A site that mixes aromatic rings with lysines and arginines poses an awkward chemical problem: a binder must cover greasy surfaces without leaving the charges beside them unpaired. The site here belongs to a predicted DNA-binding protein of the MmcQ/YjbR family from Xanthomonadales, and the binder is a nanobody. Every structure and binding outcome below comes from a computational model, not from an experiment.

Target sequence: MAKKASQRDLDSWLGRLPGVSTDVKWGADLCYLVRDKMFCVYCLEGEGKGSLSFKAGEDRFLELTDRPGFVPAPYLARAHWVKLDDTSVLPREELQALLRQAYDLIVAKLPKKVQKELAAG

Starting nanobody: QVKLEESGGGLVQAGGSLRLSCAASGRTSDIDAMGWFRQTPGKERELVAAIRLYDGTTHYADSVKGRFTISRDNAKSTVYLQMNSLKPEDTAVYYCAALSVLDDRFYWGPGTQVTVSS

Modelled complex:
């Protein structure tokens, strides 16, 4: 098993992506956003501390939720989000790739002009 | 699209009460949660209270527990923040926020000033 991903790890991995911000905390949940859209949510406190939810997308939602350690994200499953209660069940390289995919899925929903602005930066 | 309009802000003496309202209009059937954030100069905005519209589950910041109550109108997409026992530390701009799961995003109101004099 890998090490659990910390907030510091997520900030390092995701902060390098164009346009990412973390200026929204909803209760214990720290939201990673691009242009007001969420792609990843990290639980900072309480029983769920360290759990991670992110956009899986329609194409991968069923595949990922069939894997050990993944569940449909509570309240977000209808938008095809998944949750890992324990991030250590994945190699860090694979986790980072899934989070990059979540970012890319959300960027793809932005207006094309905004997508070009993000790619230029 | 979703539009949020706050009302009810103003000036109040410490120990007093105010009630904020936030009315959502537009595609309100897509709103999954609503809440209130506040921001003071030089600080990041913080979540004060939130409510999930599906089941009514609430969340409060520790600094307001027991003094503030978030509620909703079942017949309309309106949430309220009842603020009792107000302190000077509660002085801030209060913003209504709405989460749309299907849009994967937050919507924000323009904000309303609350000032608590000592």
């Amino acid at each position: 098993m890998a090490k659990k991903a910390s907030q510091r790890d997520l900030d390092s991995w995701l902060g390098r992506l164009p346009g990412v911000s973390t200026d929204v905390k909803w209760g214990a949940d720290l939201c990673y956003l691009v242009r007001d859209k969420m792609f990843c949510v990290y639980c900072l406190e309480g029983e769920g501390k360290g759990s991670l939810s992110f956009k899986a997308g329609e194409d991968r939602f069923l595949e990922l939720t069939d894997r050990p350690g993944f569940v449909p994200a509570p309240y977000l499953a209808r938008a095809h989000w998944v949750k890992l209660d324990d991030t250590s069940v994945l190699p860090r390289e694979e986790l980072q790739a899934l989070l990059r995919q979540a970012y890319d899925l959300i960027v793809a929903k932005l207006p094309k002009k905004v997508q070009k602005e993000l790619a230029a930066g | 699209q979703v539009k949020l309009e706050e009302s009810g802000g103003g000036l109040v003496q410490a120990g007093g009460s105010l009630r904020l309202s936030c009315a959502a209009s537009g595609r309100t059937s897509d709103i999954d949660a609503m809440g209130w954030f506040r921001q003071t100069p030089g600080k990041e905005r913080e979540l004060v209270a939130a409510i999930r519209l599906y089941d009514g589950t609430t969340h409060y910041a520790d600094s307001v527990k027991g003094r503030f109550t978030i509620s909703r109108d079942n017949a309309k997409s309106t949430v309220y923040l009842q603020m009792n026992s107000l302190k000077p530390e509660d002085t801030a701009v209060y913003y209504c926020a709405a989460l749309s799961v299907l849009d994967d995003r937050f919507y924000w109101g323009p904000g309303t000033q609350v000032t608590v004099s000592s």

Numbering runs sequentially along each chain, with no antibody scheme. At the start, the nanobody's framework and CDR loops surround target W26, while CDR3 lies along target K37 and M38 and reaches K55 and K109. Each variant mutates the baseline, the best nanobody so far.

The first variant combines L102A and D103E in CDR3, where L102 rests against target R78 and D103 makes a backbone hydrogen bond with target K37. Predicted affinity falls sharply. The model cannot place this binder with confidence, so the damage cannot be traced to either mutation.

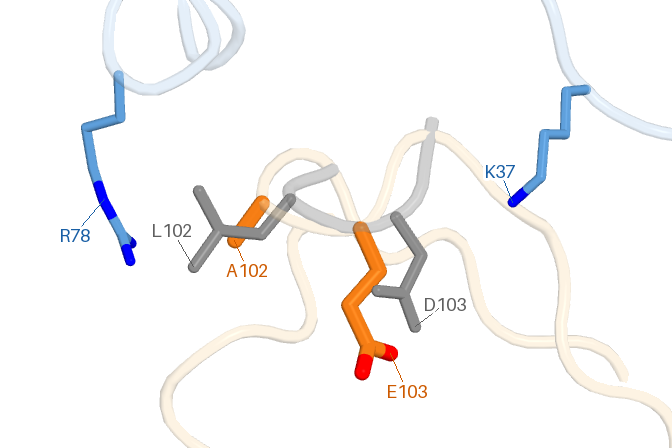
L102A and D103E near target K37 and R78, with old side chains in gray, new ones in orange and target residues in blue. Here and below, any dashes link polar atoms that lie close in one sampled model; the text counts only contacts that most of the models share.

Next come M34F, D104S and F106L. M34 grazes target W26, and F106 fills a hydrophobic patch including target V24, W26 and M38. D104 forms salt bridges with target K55 and K109 and hydrogen bonds with W81 and the M38 backbone. The computed verdict is strongly detrimental, with no reliable pose. Serine cannot balance the lysines and leucine covers less than phenylalanine, so either could contribute.

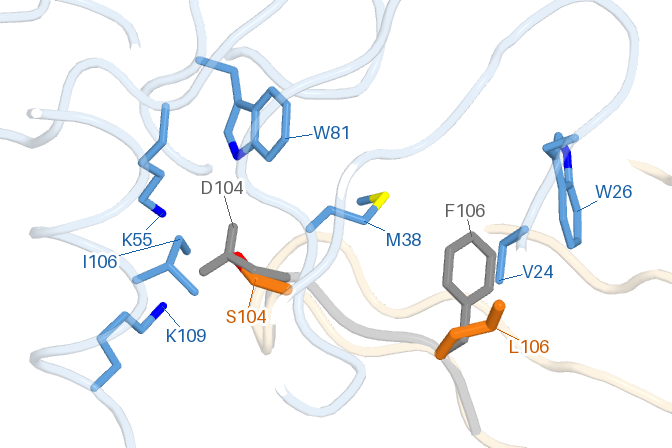
D104S and F106L overlaid on the baseline pose, with target W26, M38, K55 and K109.

Another variant joins G35N to D103E and D104S, altering a glycine at the edge of target W26 and the aspartates facing target K37, K55 and K109. In this model, the binder appears much worse at binding. No dependable pose emerges, and the missing charge at 104 is again a suspect.

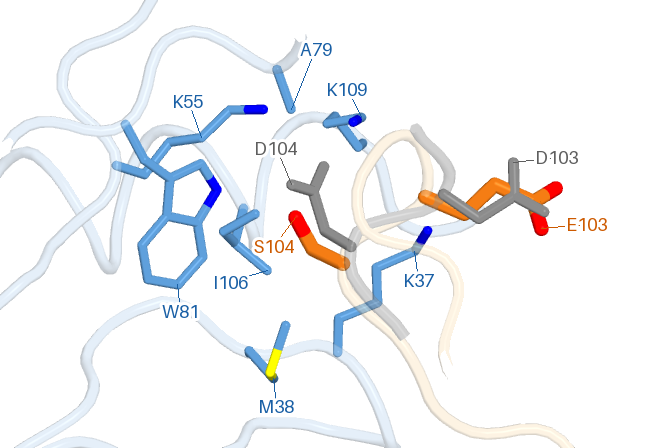
D104S and D103E overlaid on the baseline pose, with target K37, K55 and K109.

Y54E changes a CDR2 residue with no consistent target contact, while D103E lengthens the residue bonded to target K37. The predicted grip loosens greatly. The binder's placement becomes uncertain, which the old contacts do little to explain.

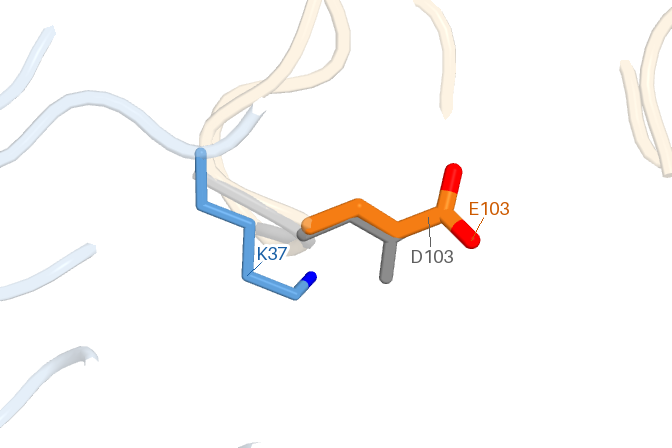
D103E beside target K37.

R52Y and T57S both sit in CDR2. R52 lies against target Y75 and hydrogen bonds to it, while T57 has no regular partner. The modelled interaction is stronger than the baseline's, and both mutations carry forward. Y52 now hydrogen bonds to target W26, and binder D103 gains a salt bridge with target K37. Since S57 makes no lasting contact here, the likelier cause is tyrosine, a ring with a polar tip that suits this aromatic corner.

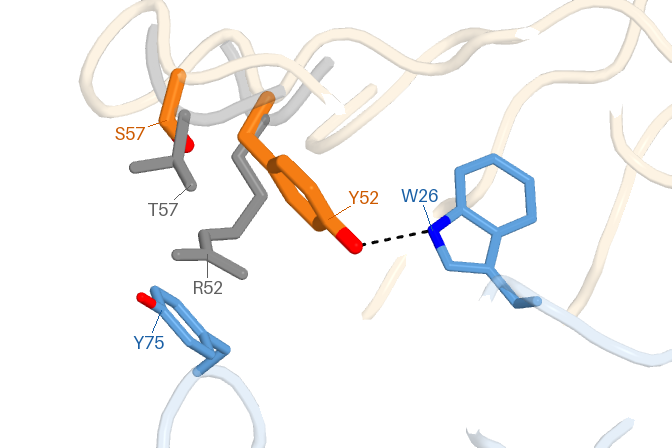
R52Y and T57S with target W26 and Y75.

L102Y and D104F put rings in place of the leucine on target R78 and A79 and the aspartate between target K55 and K109. Together they lower predicted affinity steeply, leaving no credible pose. Phenylalanine probably strands both lysines without a countercharge.

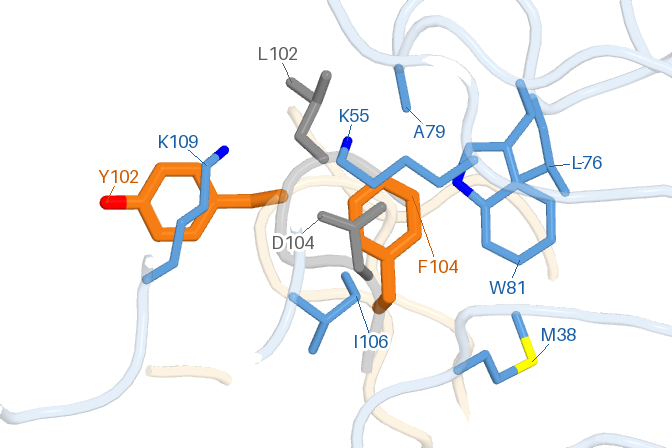
D104F and L102Y near target K55, A79 and K109.

The next set is D32V, D104E and R105K. All three original residues form salt bridges: D32 with target R78, D104 with K55 and K109, and R105 with D36. The computed verdict is beneficial, and this becomes the baseline. E104 keeps the aspartate's bonds and adds packing against target A79 and W81, while V32 settles on target Y75. The bridges to R78 and D36 go, as does binder D103's bridge to K37. Glutamate's extra reach with the same charge may outweigh those losses, though the credit is shared.

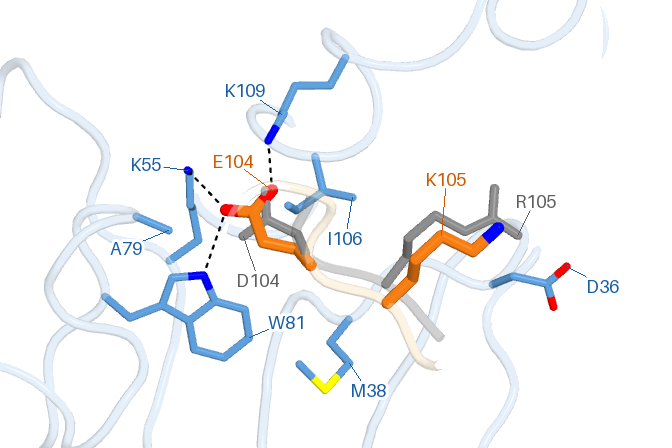
D104E and R105K with target D36, K55, A79, W81 and K109.

D30E extends a CDR1 residue that skims target R78, and F106Y adds a hydroxyl to the ring on target V24, W26, C31 and M38. The binder appears far worse in the model, which finds no convincing pose. Burying a hydroxyl in that greasy patch could be costly, although D30E is not cleared.

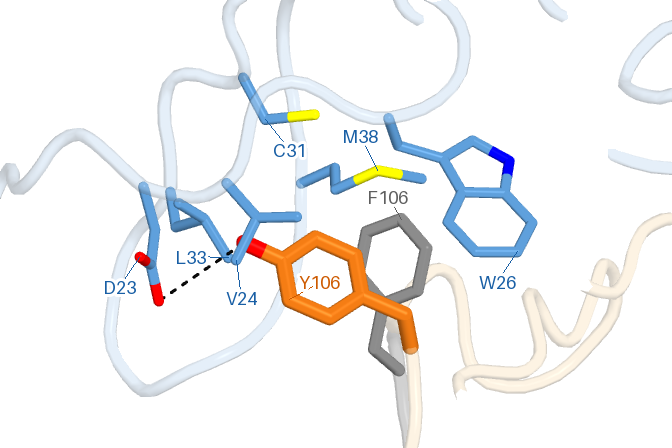
F106Y among target V24, W26, C31 and M38.

V32I, G35I and E104N alter the valine on target Y75, the glycine bordering W26 and the glutamate pairing with K55 and K109. The modelled grip loosens drastically, and the pose is unresolved. Asparagine can hydrogen bond but has no charge, a plausible handicap here; isoleucine at 35 may also crowd W26.

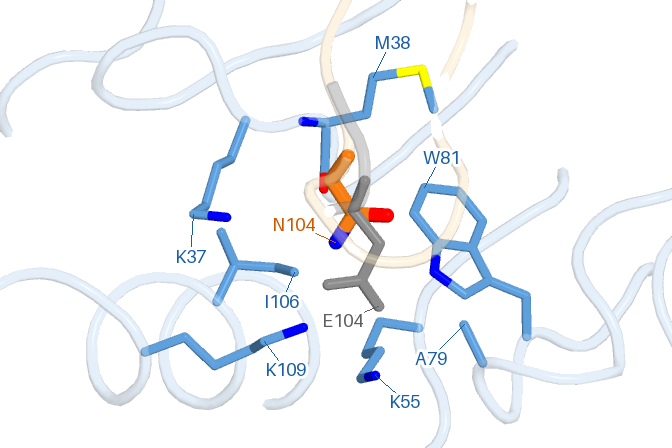
E104N overlaid on the baseline pose, with target K55, W81 and K109.

S29W, V32Y and A50W enlarge a serine near target R78, the valine on Y75 and an alanine against W26. The predicted interaction is far weaker than the baseline's. There is no trustworthy pose to inspect, but a tryptophan at 50 could take up room that target W26 needs.

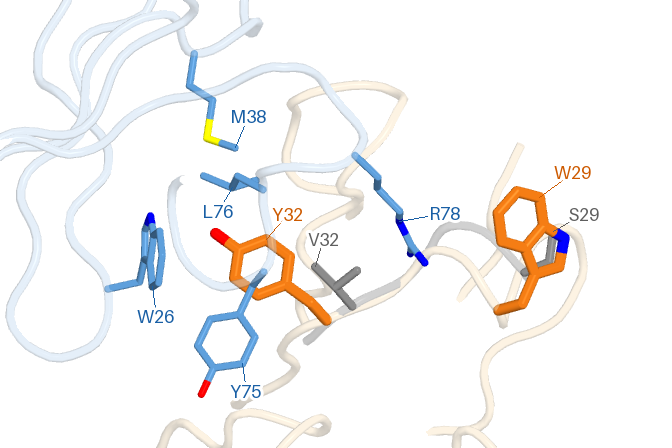
V32Y and S29W near target W26, Y75 and R78.

Now take S29F, Y52F and D103E. S29 only brushes target R78, Y52 bonds to W26 and leans on Y75, and D103 has its backbone bond with K37. Predicted affinity drops heavily. Positions 29 and 103 keep their contacts, but F52 has no hydroxyl to offer W26, and binder E104 loses its bond to target W81. The missing hydroxyl is a reasonable suspect.

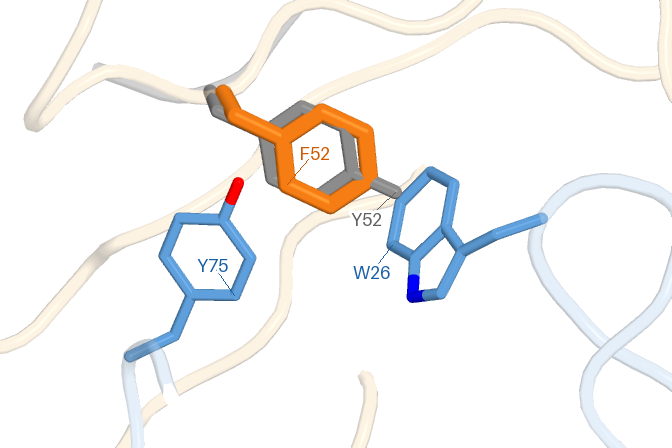
Y52F with target W26 and Y75.

A50T and D55S accompany Y52F in another variant. A50 and Y52 contact target W26, and binder D55 hydrogen bonds to target Y75. The computed verdict is severely detrimental. T50 still touches W26, but the hydrogen bonds from 52 and 55 vanish, as does binder L102's backbone bond with target K109. Packing alone seems a poor substitute for these polar links.

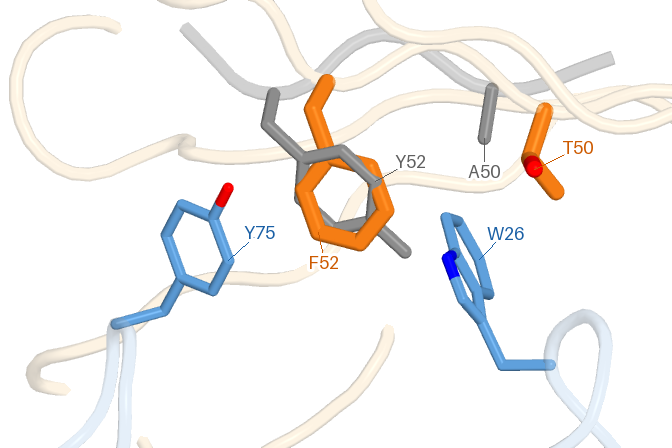
Y52F and A50T with target W26 and Y75.

S29K, D55P and L102Q change the serine near target R78, the aspartate bonded to Y75 and the leucine whose backbone bonds with K109. In this model, the binder appears worse at binding. Q102 preserves the backbone bond and K29 stays peripheral, but P55 hardly reaches Y75. That lost hydrogen bond may account for the decline.

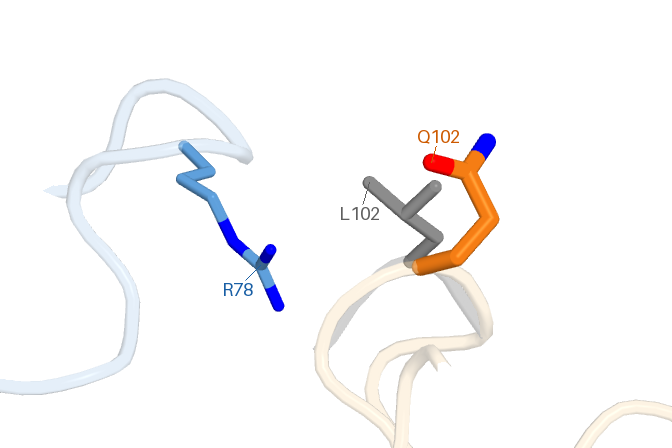
L102Q beside target R78.

Y52F and D103E are then combined with K105M. Y52 bonds to target W26, while D103 and K105 both contact target K37. The predicted grip loosens markedly. E103 gains a salt bridge with K37, M105 lies against target D36 and K37, and F52 touches both W26 and Y75. Those gains apparently cannot replace the hydrogen bond to W26.

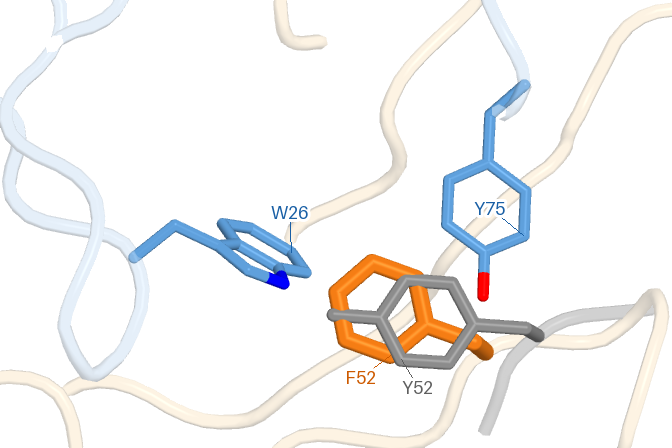
Y52F alongside target W26 and Y75.

A33R, Y52H and L102R replace the alanine and tyrosine contacting target W26 and the leucine linked to K109. The modelled interaction is much weaker than the baseline's. R33 spreads across W26 and Y75, H52 makes no bond to W26, and binder F106 shifts from target V24 to K25. Histidine may be too short, and the arginines add positive charge to an already basic site.

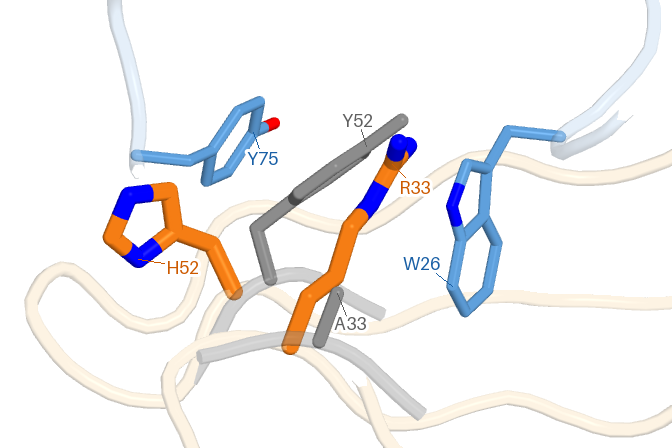
A33R and Y52H with target W26 and Y75.

Y54E, V101D and D103E alter a tyrosine with no settled contact, the valine on target L76 and R78, and the aspartate bonded to K37. They raise predicted affinity and enter the baseline. D101 forms a salt bridge with R78, binder L102 regains its packing there, and binder K105 pairs with target D36, although E104 loses its bond to W81. E54 merely grazes Y75, and E103 keeps the backbone bond. Because Y54E and D103E fared badly together earlier, pairing with R78 is the likeliest gain, but the background has changed too.

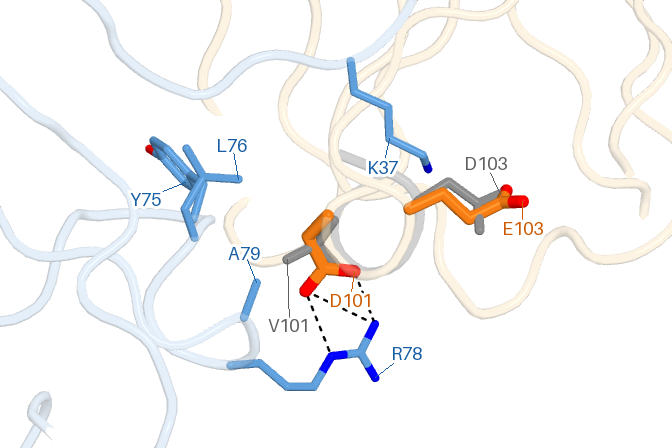
V101D and D103E near target K37, L76 and R78.

D101E and L102Y enlarge the aspartate paired with target R78 and the leucine resting on R78 and A79. The computed verdict is heavily detrimental. E101 keeps the salt bridge and adds bonds to the target backbone, but Y102 gives up the leucine's packing. Binder D30, Y52 and L99 also lose their respective links to target R78, W26 and M38, suggesting that the larger pair unsettles the wider interface.

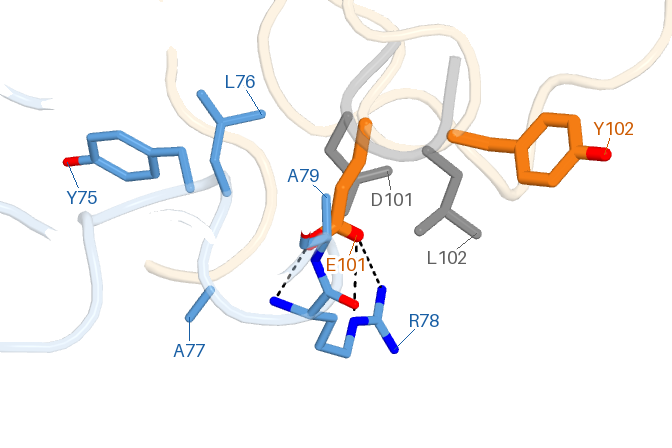
D101E and L102Y with target L76, R78 and A79.

V32H and E54D change residues now on the fringe of target Y75, and L99Q replaces the leucine against target M38. The model leaves this binder far worse at binding. H32 and D54 engage Y75, and Q99 turns from M38 to hydrogen bond with W26. Binder Y52 loses its own bond to W26, and L102 its bond to target K109. Glutamine may be competing with the tyrosine while abandoning a useful hydrophobic contact.

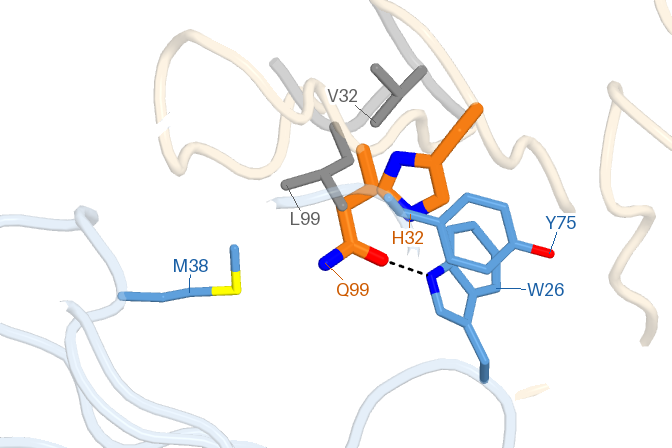
L99Q and V32H with target W26, M38 and Y75.

The best design carries D32V, R52Y, Y54E, T57S, V101D, D103E, D104E and R105K. It is predicted to bind far better than the starting nanobody, with a confidently modelled interface.

Final nanobody: QVKLEESGGGLVQAGGSLRLSCAASGRTSDIVAMGWFRQTPGKERELVAAIYLEDGSTHYADSVKGRFTISRDNAKSTVYLQMNSLKPEDTAVYYCAALSDLEEKFYWGPGTQVTVSS

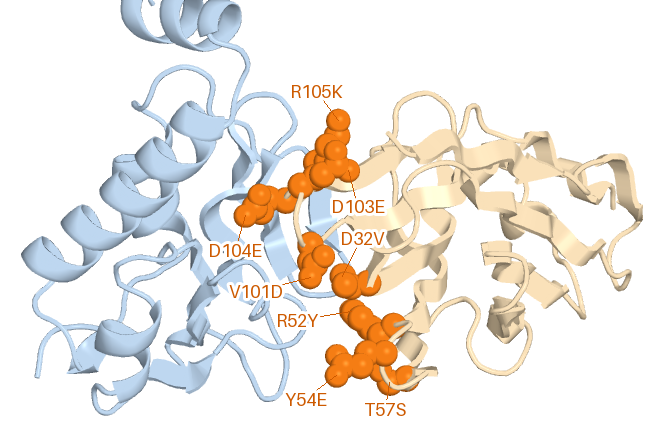
The final complex, with the target in pale blue, the binder in pale orange and side chains that differ from the start as orange spheres.

For this target, the predictions favor a hydrophobic cradle around W26, built from binder A33, F37, L47, A50 and F106, with L99 covering target M38. They favor tyrosine at binder position 52, since every variant that loses its hydrogen bond to W26 falls far behind, and an aspartate at 55 to bond with target Y75.

For the target's positive charges, the predictions favor well-placed acids: glutamate at binder position 104 between K55 and K109, and aspartate at 101 against R78, with leucine packing alongside at 102. CDR3 backbone bonds to target K37, M38 and K109 complete the fit.

The changes to avoid are a neutral residue at 104, loss of the hydroxyl at 52, larger side chains at 33, 35 or 50, and replacement of L102 or F106. Each was tried only alongside other mutations, so these remain inferences. Extra contacts are no guarantee either: in these predictions, they do not make up for losing the hydrogen bond to W26.